A minibinder against the mannitol-specific phosphotransferase enzyme IIA component

The starting design was a 65-residue minibinder that laid two helices against a helix and a neighbouring loop of its target, the bacterial mannitol-specific phosphotransferase enzyme IIA component. All structures and binding outcomes described here were computed, and none was measured in an experiment.

Target sequence: MTDLVQQAGIKLDATASSPEEAVDICGKLLVELGAITSSYADAMWEREQIFPSAIGMGFAIPHGTDESRAHVIFDQLVFVRLAKPISWADDEVTCVLGIASQGDGHVELLGNLAEMIQDEDKLAILQNSDNPEEIAQLLLGND

Starting design: SPMTEAEREEKRQRIARLEAAIEEKEPIVARYRRQGEERRAARVEREIAWLREVVSLLEEQLASN

Predicted structure:
């Protein structure tokens, strides 16, 4: 079983000037990891336009439509930190968590993320760490 | 595979901690609104709404397992 978060899915100095570009980076990483087809990546941007995935605290969590779950090969999350904040649904976003899920396996990660961003020290790691392995392990709940 | 009782209890405790976080944030919204800080109030309300969605997903897992 592939871990839900892999170091190769962590990108810490990405450049995007819009939510569309940020979602595209997440989709490309998910395709490169083999977790999704390009159809799911397209659906991520489609879904974003229906209801923006910015959740506060500088985070967005782009994911596909319900129909696009057929195009997920295995569950996977990617983490993209932007070099500069971008405007996203009335928030300034720097951290983008791209989600590919066939079922409800991502619920555990969402619960972990919700608690992480309440913890000032953990939030600071997500926002500032230069160590992709540290970020991956934190997102998995292993540290 | 089915959730163990230990996993179920851990999930209940997570729900309780998230609900406590929501409760801590609600007075912050009220304070911002009293001060006329509507944009700040709206940002905290969005965070609360997302936290409630996460709690709902966790509760659904407990109910189905």
């Amino acid at each position: 079983m592939t871990d839900l978060v892999q170091q190769a899915g962590i990108k810490l100095d990405a450049t995007a000037s819009s939510p569309e570009e940020a979602v595209d980076i997440c989709g490309k990483l998910l395709v490169e990891l083999g977790a999704i087809t390009s159809s799911y990546a397209d659906a991520m941007w489609e879904r974003e336009q229906i209801f923006p995935s910015a959740i506060g605290m500088g985070f967005a969590i782009p994911h596909g439509t319900d129909e696009s779950r057929a195009h997920v090969i295995f569950d996977q999350l990617v983490f993209v930190r932007l070099a500069k904040p971008i405007s996203w649904a009335d928030d300034e976003v720097t951290c983008v968590l791209g989600i590919a899920s066939q079922g409800d396996g991502h619920v555990e990660l969402l619960g972990n993320l919700a608690e992480m961003i309440q913890d000032e020290d953990k939030l600071a790691i997500l926002q500032n760490s230069d160590n992709p392995e540290e970020i991956a392990q934190l997102l998995l709940g292993n540290d | 595979s089915p959730m163990t009782e230990a996993e179920r209890e851990e999930k209940r405790q997570r729900i309780a901690r998230l609900e406590a976080a929501i409760e801590e944030k609600e007075p912050i919204v009220a304070r911002y609104r009293r001060q006329g800080e509507e944009r700040r109030a709206a940002r905290v309300e969005r965070e609360i709404a997302w936290l409630r969605e996460v709690v709902s997903l966790l509760e659904e897992q407990l109910a189905s397992n």

The binder's first helix supplied most of the polar contacts. Its Lys11 formed a salt bridge with target Glu108, its Arg14 and Arg17 paired with target Glu115, and its Lys25 hydrogen-bonded to target Gln118. Binder residues Leu18, Trp50, Leu51 and Val54 gathered around target Ala114, while Leu57, Leu58 and Gln61, further along the second helix, covered target Val107. Binder Glu47 and Trp50 also reached the target loop that runs from Ala54 to Met57.

Step 1. The swap A21F replaced a first-helix alanine that rested against target Gln118. According to the structural model, it increased binding to the target, and the variant became the best design so far. Phe21 kept the contact with Gln118 and extended to target Glu115, although binder Trp50 lost touch with target Ile117. The ring probably covered the aliphatic parts of these polar side chains better than a methyl group could.

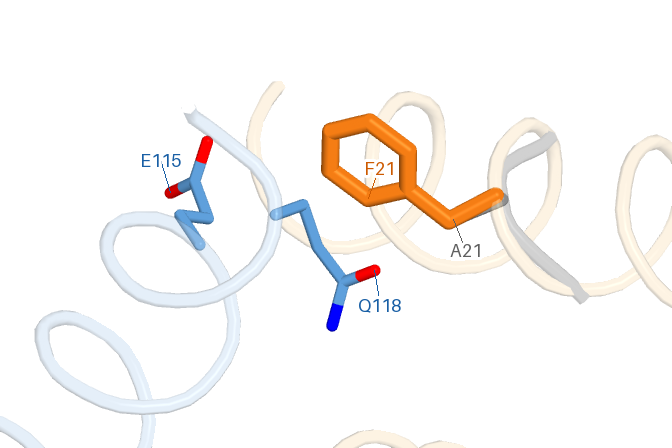
The A21F swap beside target Glu115 and Gln118, with the old side chain in gray, the new one in orange and the target's residues in blue. Here and below, any dashes link polar atoms that lie close in one sampled model; only those that persist from model to model count as bonds in the text.

Step 2. E23R reversed the charge of a first-helix glutamate that had no consistent contact with the target. With this swap applied, binding was predicted to persist essentially unchanged, and Glu23 stayed. The arginine found no lasting partner either, which would explain why the sign of the charge mattered so little.

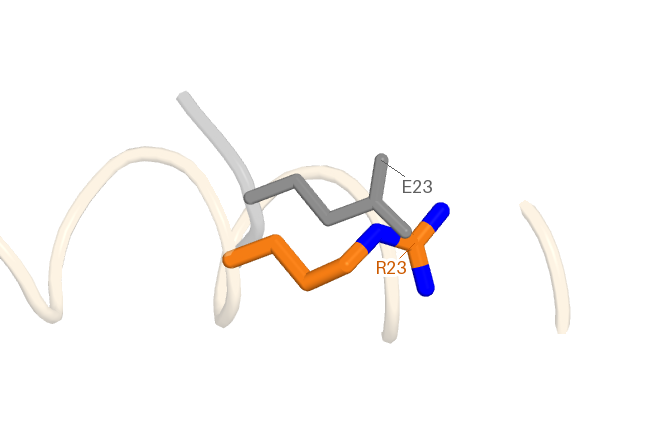
The E23R swap, with no target residue near enough to be drawn.

Step 3. E47R reversed a charge on the second helix, where the glutamate lay against target Gly56 and Met57. The predicted verdict was that binding worsened greatly, and the swap was dropped. Arg47 still met Gly56 but lost Met57, and binder Val54 came away from target Ala114. A new salt bridge from binder Arg46 to target Asp91 and a restored contact between binder Trp50 and target Ile117 did not compensate. The longer, positive side chain may have fitted poorly against the loop and shifted the helix.

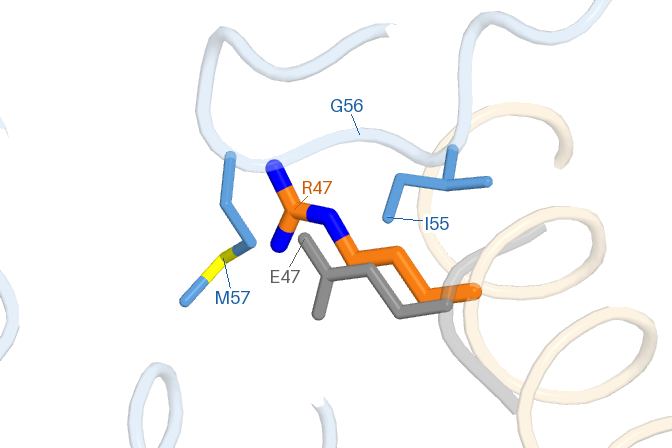
The E47R swap with target Ile55, Gly56 and Met57.

Step 4. F21N put a small amide in place of the ring that lay over target Glu115 and Gln118. As a variant of the best design so far, it was predicted to be a weaker binder, so Phe21 was retained. Asn21 touched only Gln118, as the original alanine had, which suggests that this position benefited from a broad nonpolar surface.

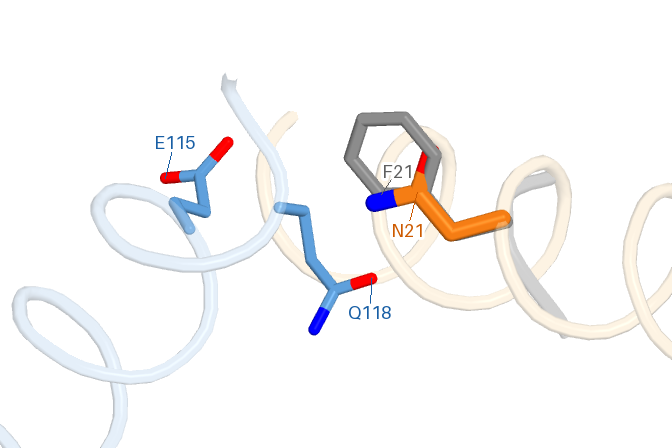
The F21N swap with target Glu115 and Gln118.

Step 5. L18P introduced proline into the first helix, at a leucine that sat against target Ala114. The computed call on binding was strongly unfavorable, and Leu18 stayed. The binder could no longer be placed reliably on the target, so there were no new contacts to interpret. Proline lacks the backbone NH needed for helical hydrogen bonding, and it probably disturbed the helix as well as removing the leucine's packing.

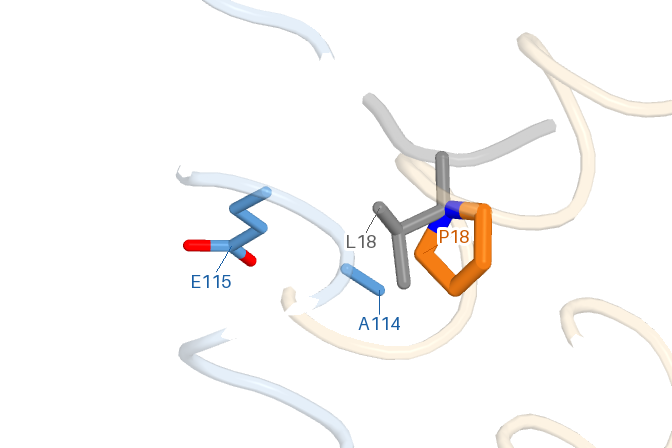
The L18P swap with target Ala114 and Glu115.

Step 6. W50I exchanged the second-helix tryptophan, which touched target Ile55, Leu113 and Ala114, for a branched aliphatic residue. In the prediction, this variant looked like a far worse binder than the best design so far, and it was set aside. Ile50 reached only Ile55. Binder Val54 also lost target Ala114, and the packing against target Glu115 passed from binder Arg14 to Arg17. Isoleucine was apparently too short to bridge the target's loop and helix, however hydrophobic it was.

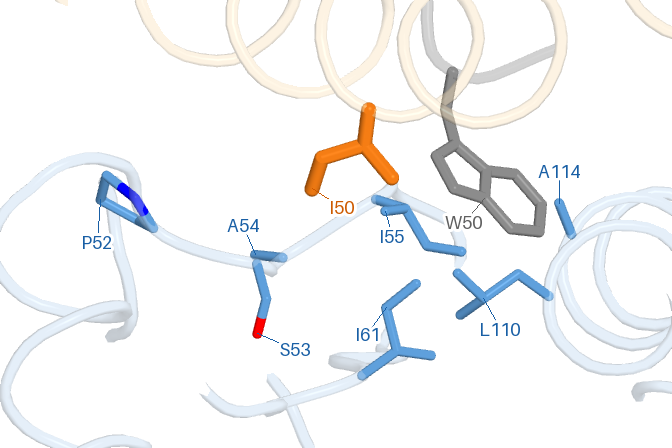
The W50I swap among target residues including Ile55, Ile61, Leu110 and Ala114.

Step 7. E19R changed a first-helix glutamate that made no sustained contact with the target. According to the structural model, it left binding about the same, and it was not carried forward. Arg19 did not engage the target either. Neighbouring residues in a helix point about a hundred degrees apart, so this side chain could sit next to binder Leu18 and presumably still face solvent.

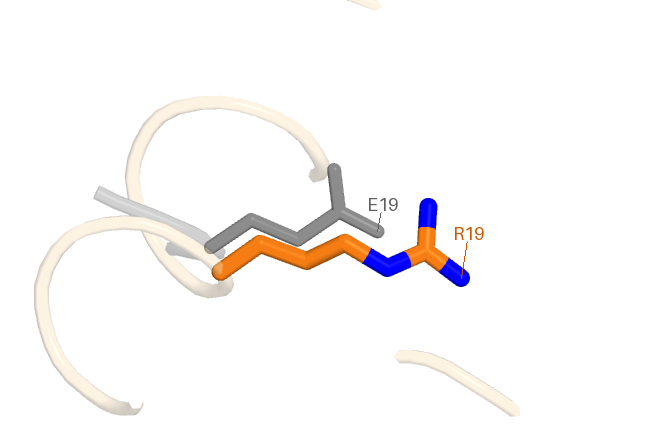
The E19R swap, with no target residue within drawing range.

Step 8. V54M lengthened a second-helix side chain that was tucked against target Leu110 and Ala114. With it applied, the hold on the target was expected to weaken sharply, and Val54 was kept. No dependable bound arrangement emerged. One plausible reading is that the helices approached too closely here to leave room for methionine.

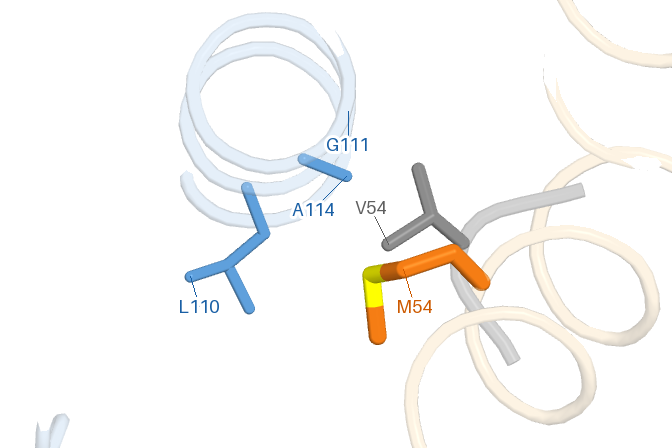
The V54M swap with target Leu110, Gly111 and Ala114.

Step 9. K25L placed a leucine where the first-helix lysine donated a hydrogen bond to target Gln118. The modelled verdict was much worse binding, so the lysine remained. The variant's position on the target was too uncertain for its contacts to be read. Leucine's side chain cannot form hydrogen bonds, and the swap may have removed a polar anchor at this end of the interface.

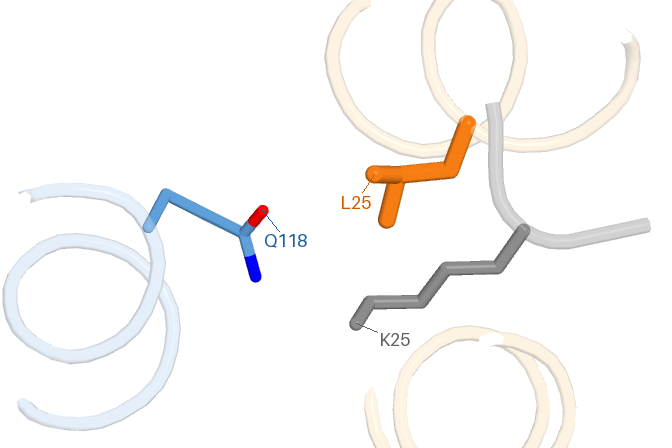
The K25L swap with target Gln118.

Step 10. E47Q removed the charge, while preserving the shape, of the glutamate lying against target Gly56 and Met57. The variant was predicted to be about as effective a binder as the best design so far, which kept Glu47. Gln47 held both contacts and added a hydrogen bond to the backbone of Gly56, along with a backbone-to-backbone bond to target Ile55. Binder Trp50 also regained target Ile117. These additions brought no evident benefit, but the result suggests that fit against the loop mattered more than negative charge.

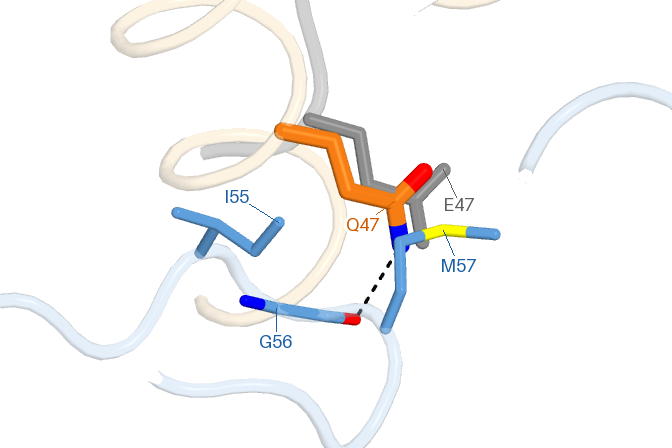
The E47Q swap with target Ile55, Gly56 and Met57.

Step 11. R46Y put an aromatic ring in place of a second-helix arginine that only grazed target Ala54, Ile55, Ala89 and Asp90. Its effect on binding was computed to be unfavorable, and Arg46 stayed. Tyr46 brushed just Ile55 and Ala89. Such light contacts explain little, though a flexible, positive side chain may have been better suited to the neighbourhood of target Asp90 and Asp91.

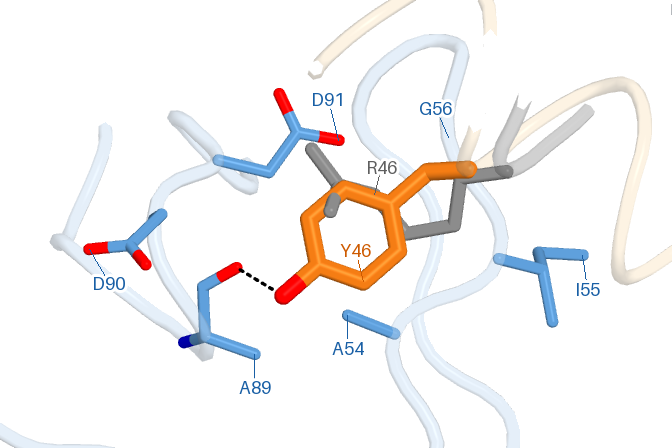
The R46Y swap with target Ala54 to Gly56 and Ala89 to Asp91.

Step 12. V54A trimmed the valine that met target Leu110 and Ala114 down to a methyl group. As modelled, the variant looked like a much poorer binder than the best design so far, and it was discarded. It had no trustworthy placement on the target. Alanine probably left a gap in the packing, and together with the methionine result this pointed to a narrow size requirement at binder position 54.

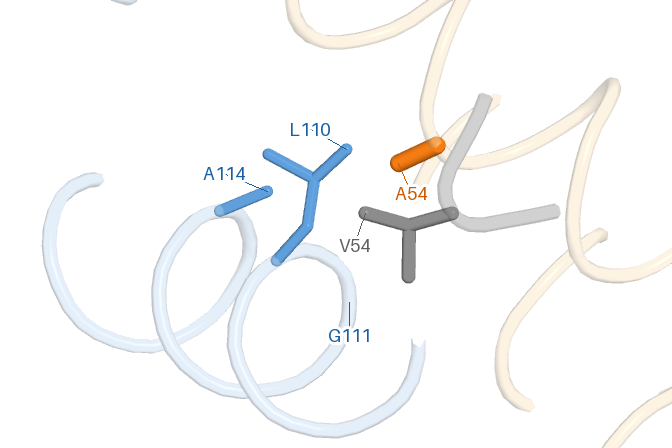
The V54A swap with target Leu110, Gly111 and Ala114.

Step 13. L18Y brought a larger, aromatic side chain to the leucine position facing target Ala114. According to the structural model, it decreased binding severely, and Leu18 was again retained. The complex could not be modelled with confidence, so the reason is conjectural. Tyrosine is compatible with a helix in a way that proline is not, which makes crowding, or burial of its hydroxyl, the likelier problem.

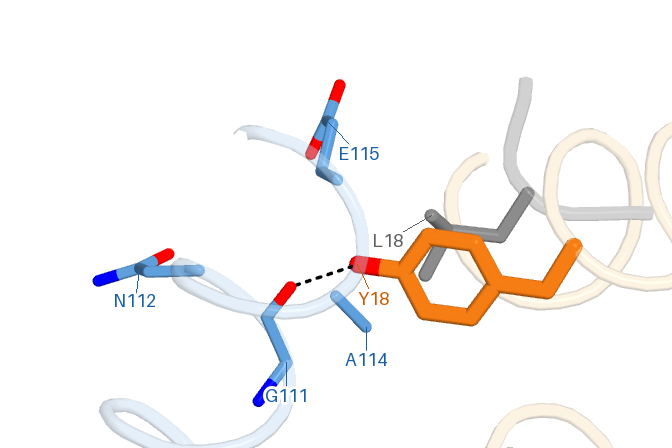
The L18Y swap with target Gly111, Asn112, Ala114 and Glu115.

Step 14. W50F substituted a smaller aromatic ring for the tryptophan touching target Ile55, Leu113 and Ala114. With this swap applied, binding was predicted to strengthen, and the variant, carrying both Phe21 and Phe50, became the best design so far. Phe50 kept Ile55 and Ala114 and met target Leu110 in place of Leu113. It seems to have been long enough to span loop and helix, unlike isoleucine, while fitting between them more comfortably than tryptophan. Binder Val54 lost target Ala114 here too, so that loss alone was unlikely to explain the outcomes of E47R and W50I.

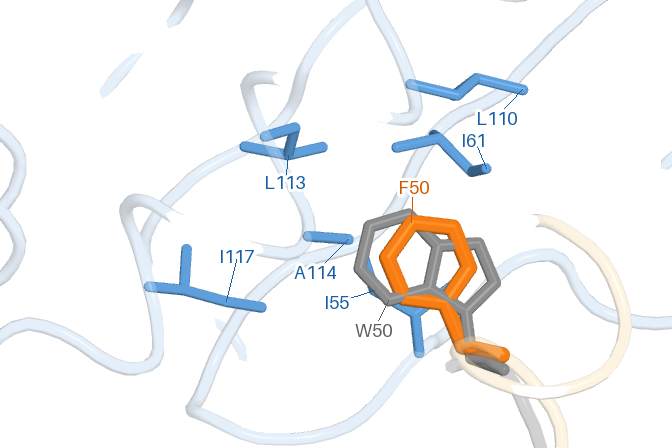
The W50F swap with target Ile55, Ile61, Leu110, Leu113, Ala114 and Ile117.

Step 15. K25H replaced the lysine that hydrogen-bonded to target Gln118 with a polar ring. The predicted verdict was that binding worsened greatly, and Lys25 was kept. His25 made no persistent contact with the target, and binder Leu18, Arg46 and Glu47 lost their packing against target Ala114, Ala54 and Gly56, respectively. In exchange, binder Arg43 formed a salt bridge with target Asp91, Phe50 reached target Ile117, and Gln61 hydrogen-bonded to target Asp104. Histidine was probably too short to hold Gln118, allowing the binder to settle differently.

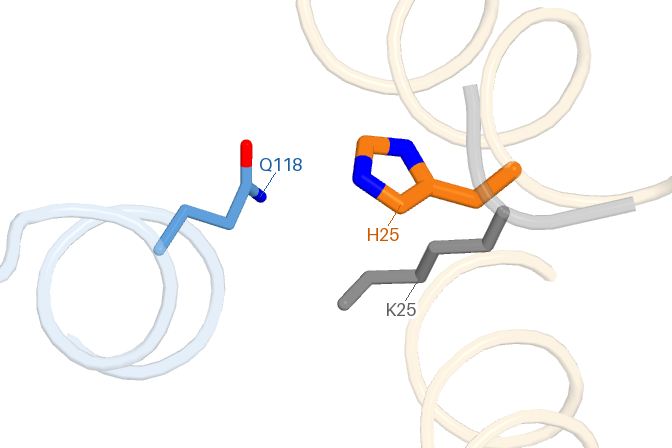
The K25H swap with target Gln118.

Step 16. E47Q was made in the design carrying Phe50, where the glutamate still lay against target Gly56 and Met57. This variant was computed to bind about as well as the best design so far, and it was not adopted. Gln47 preserved both contacts and again made a backbone-to-backbone hydrogen bond with target Ile55. The charge thus appeared dispensable with either aromatic residue at binder position 50.

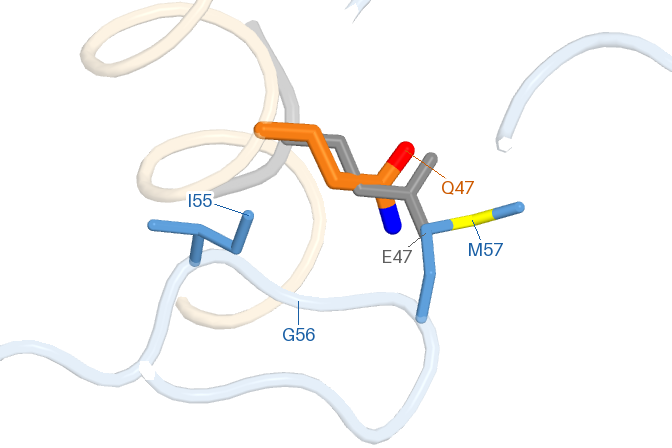
The E47Q swap beside target Ile55, Gly56 and Met57.

The best design overall carried A21F and W50F. It was predicted to bind far better than the starting design, and its interface was modelled with confidence.

Final design: SPMTEAEREEKRQRIARLEAFIEEKEPIVARYRRQGEERRAARVEREIAFLREVVSLLEEQLASN

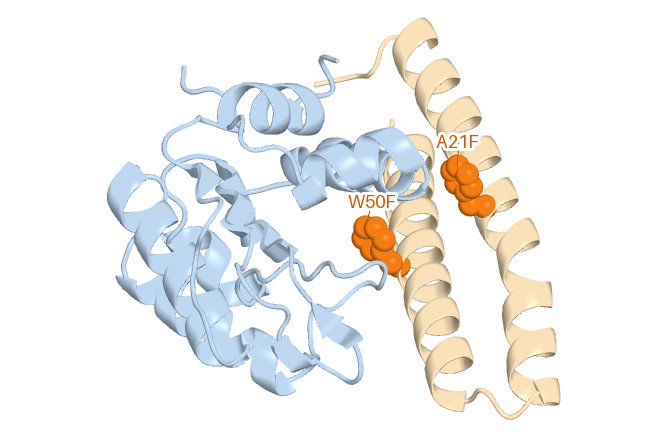
The whole final complex, with the target in pale blue, the binder in pale orange and the side chains changed by A21F and W50F as orange spheres.

For this target, the predictions favored a closely fitted hydrophobic patch over target Leu110 and Ala114. That meant leucine at binder position 18, valine at 54 and, at 50, an aromatic ring reaching across to target Ile55, with phenylalanine preferred to tryptophan. Binder Leu51 also lay against Ala114, and Leu57, Leu58 and Gln61 covered target Val107, though none of these was varied.

Around that patch, the predictions favored phenylalanine at binder position 21 and a hydrogen-bonding lysine at 25, both meeting target Gln118 in the final complex. Beside the target's loops, they preferred arginine to tyrosine at 46 and accepted glutamate or glutamine at 47. Binder Arg14 formed salt bridges with target Glu108 and Glu115, and Arg17 with Glu115, but their importance went untested. Positions 19 and 23, off the interface, tolerated charge reversal. The changes to avoid, as modelled, were proline or tyrosine at 18, a small residue at 21, leucine or histidine at 25, arginine at 47, isoleucine at 50, and methionine or alanine at 54.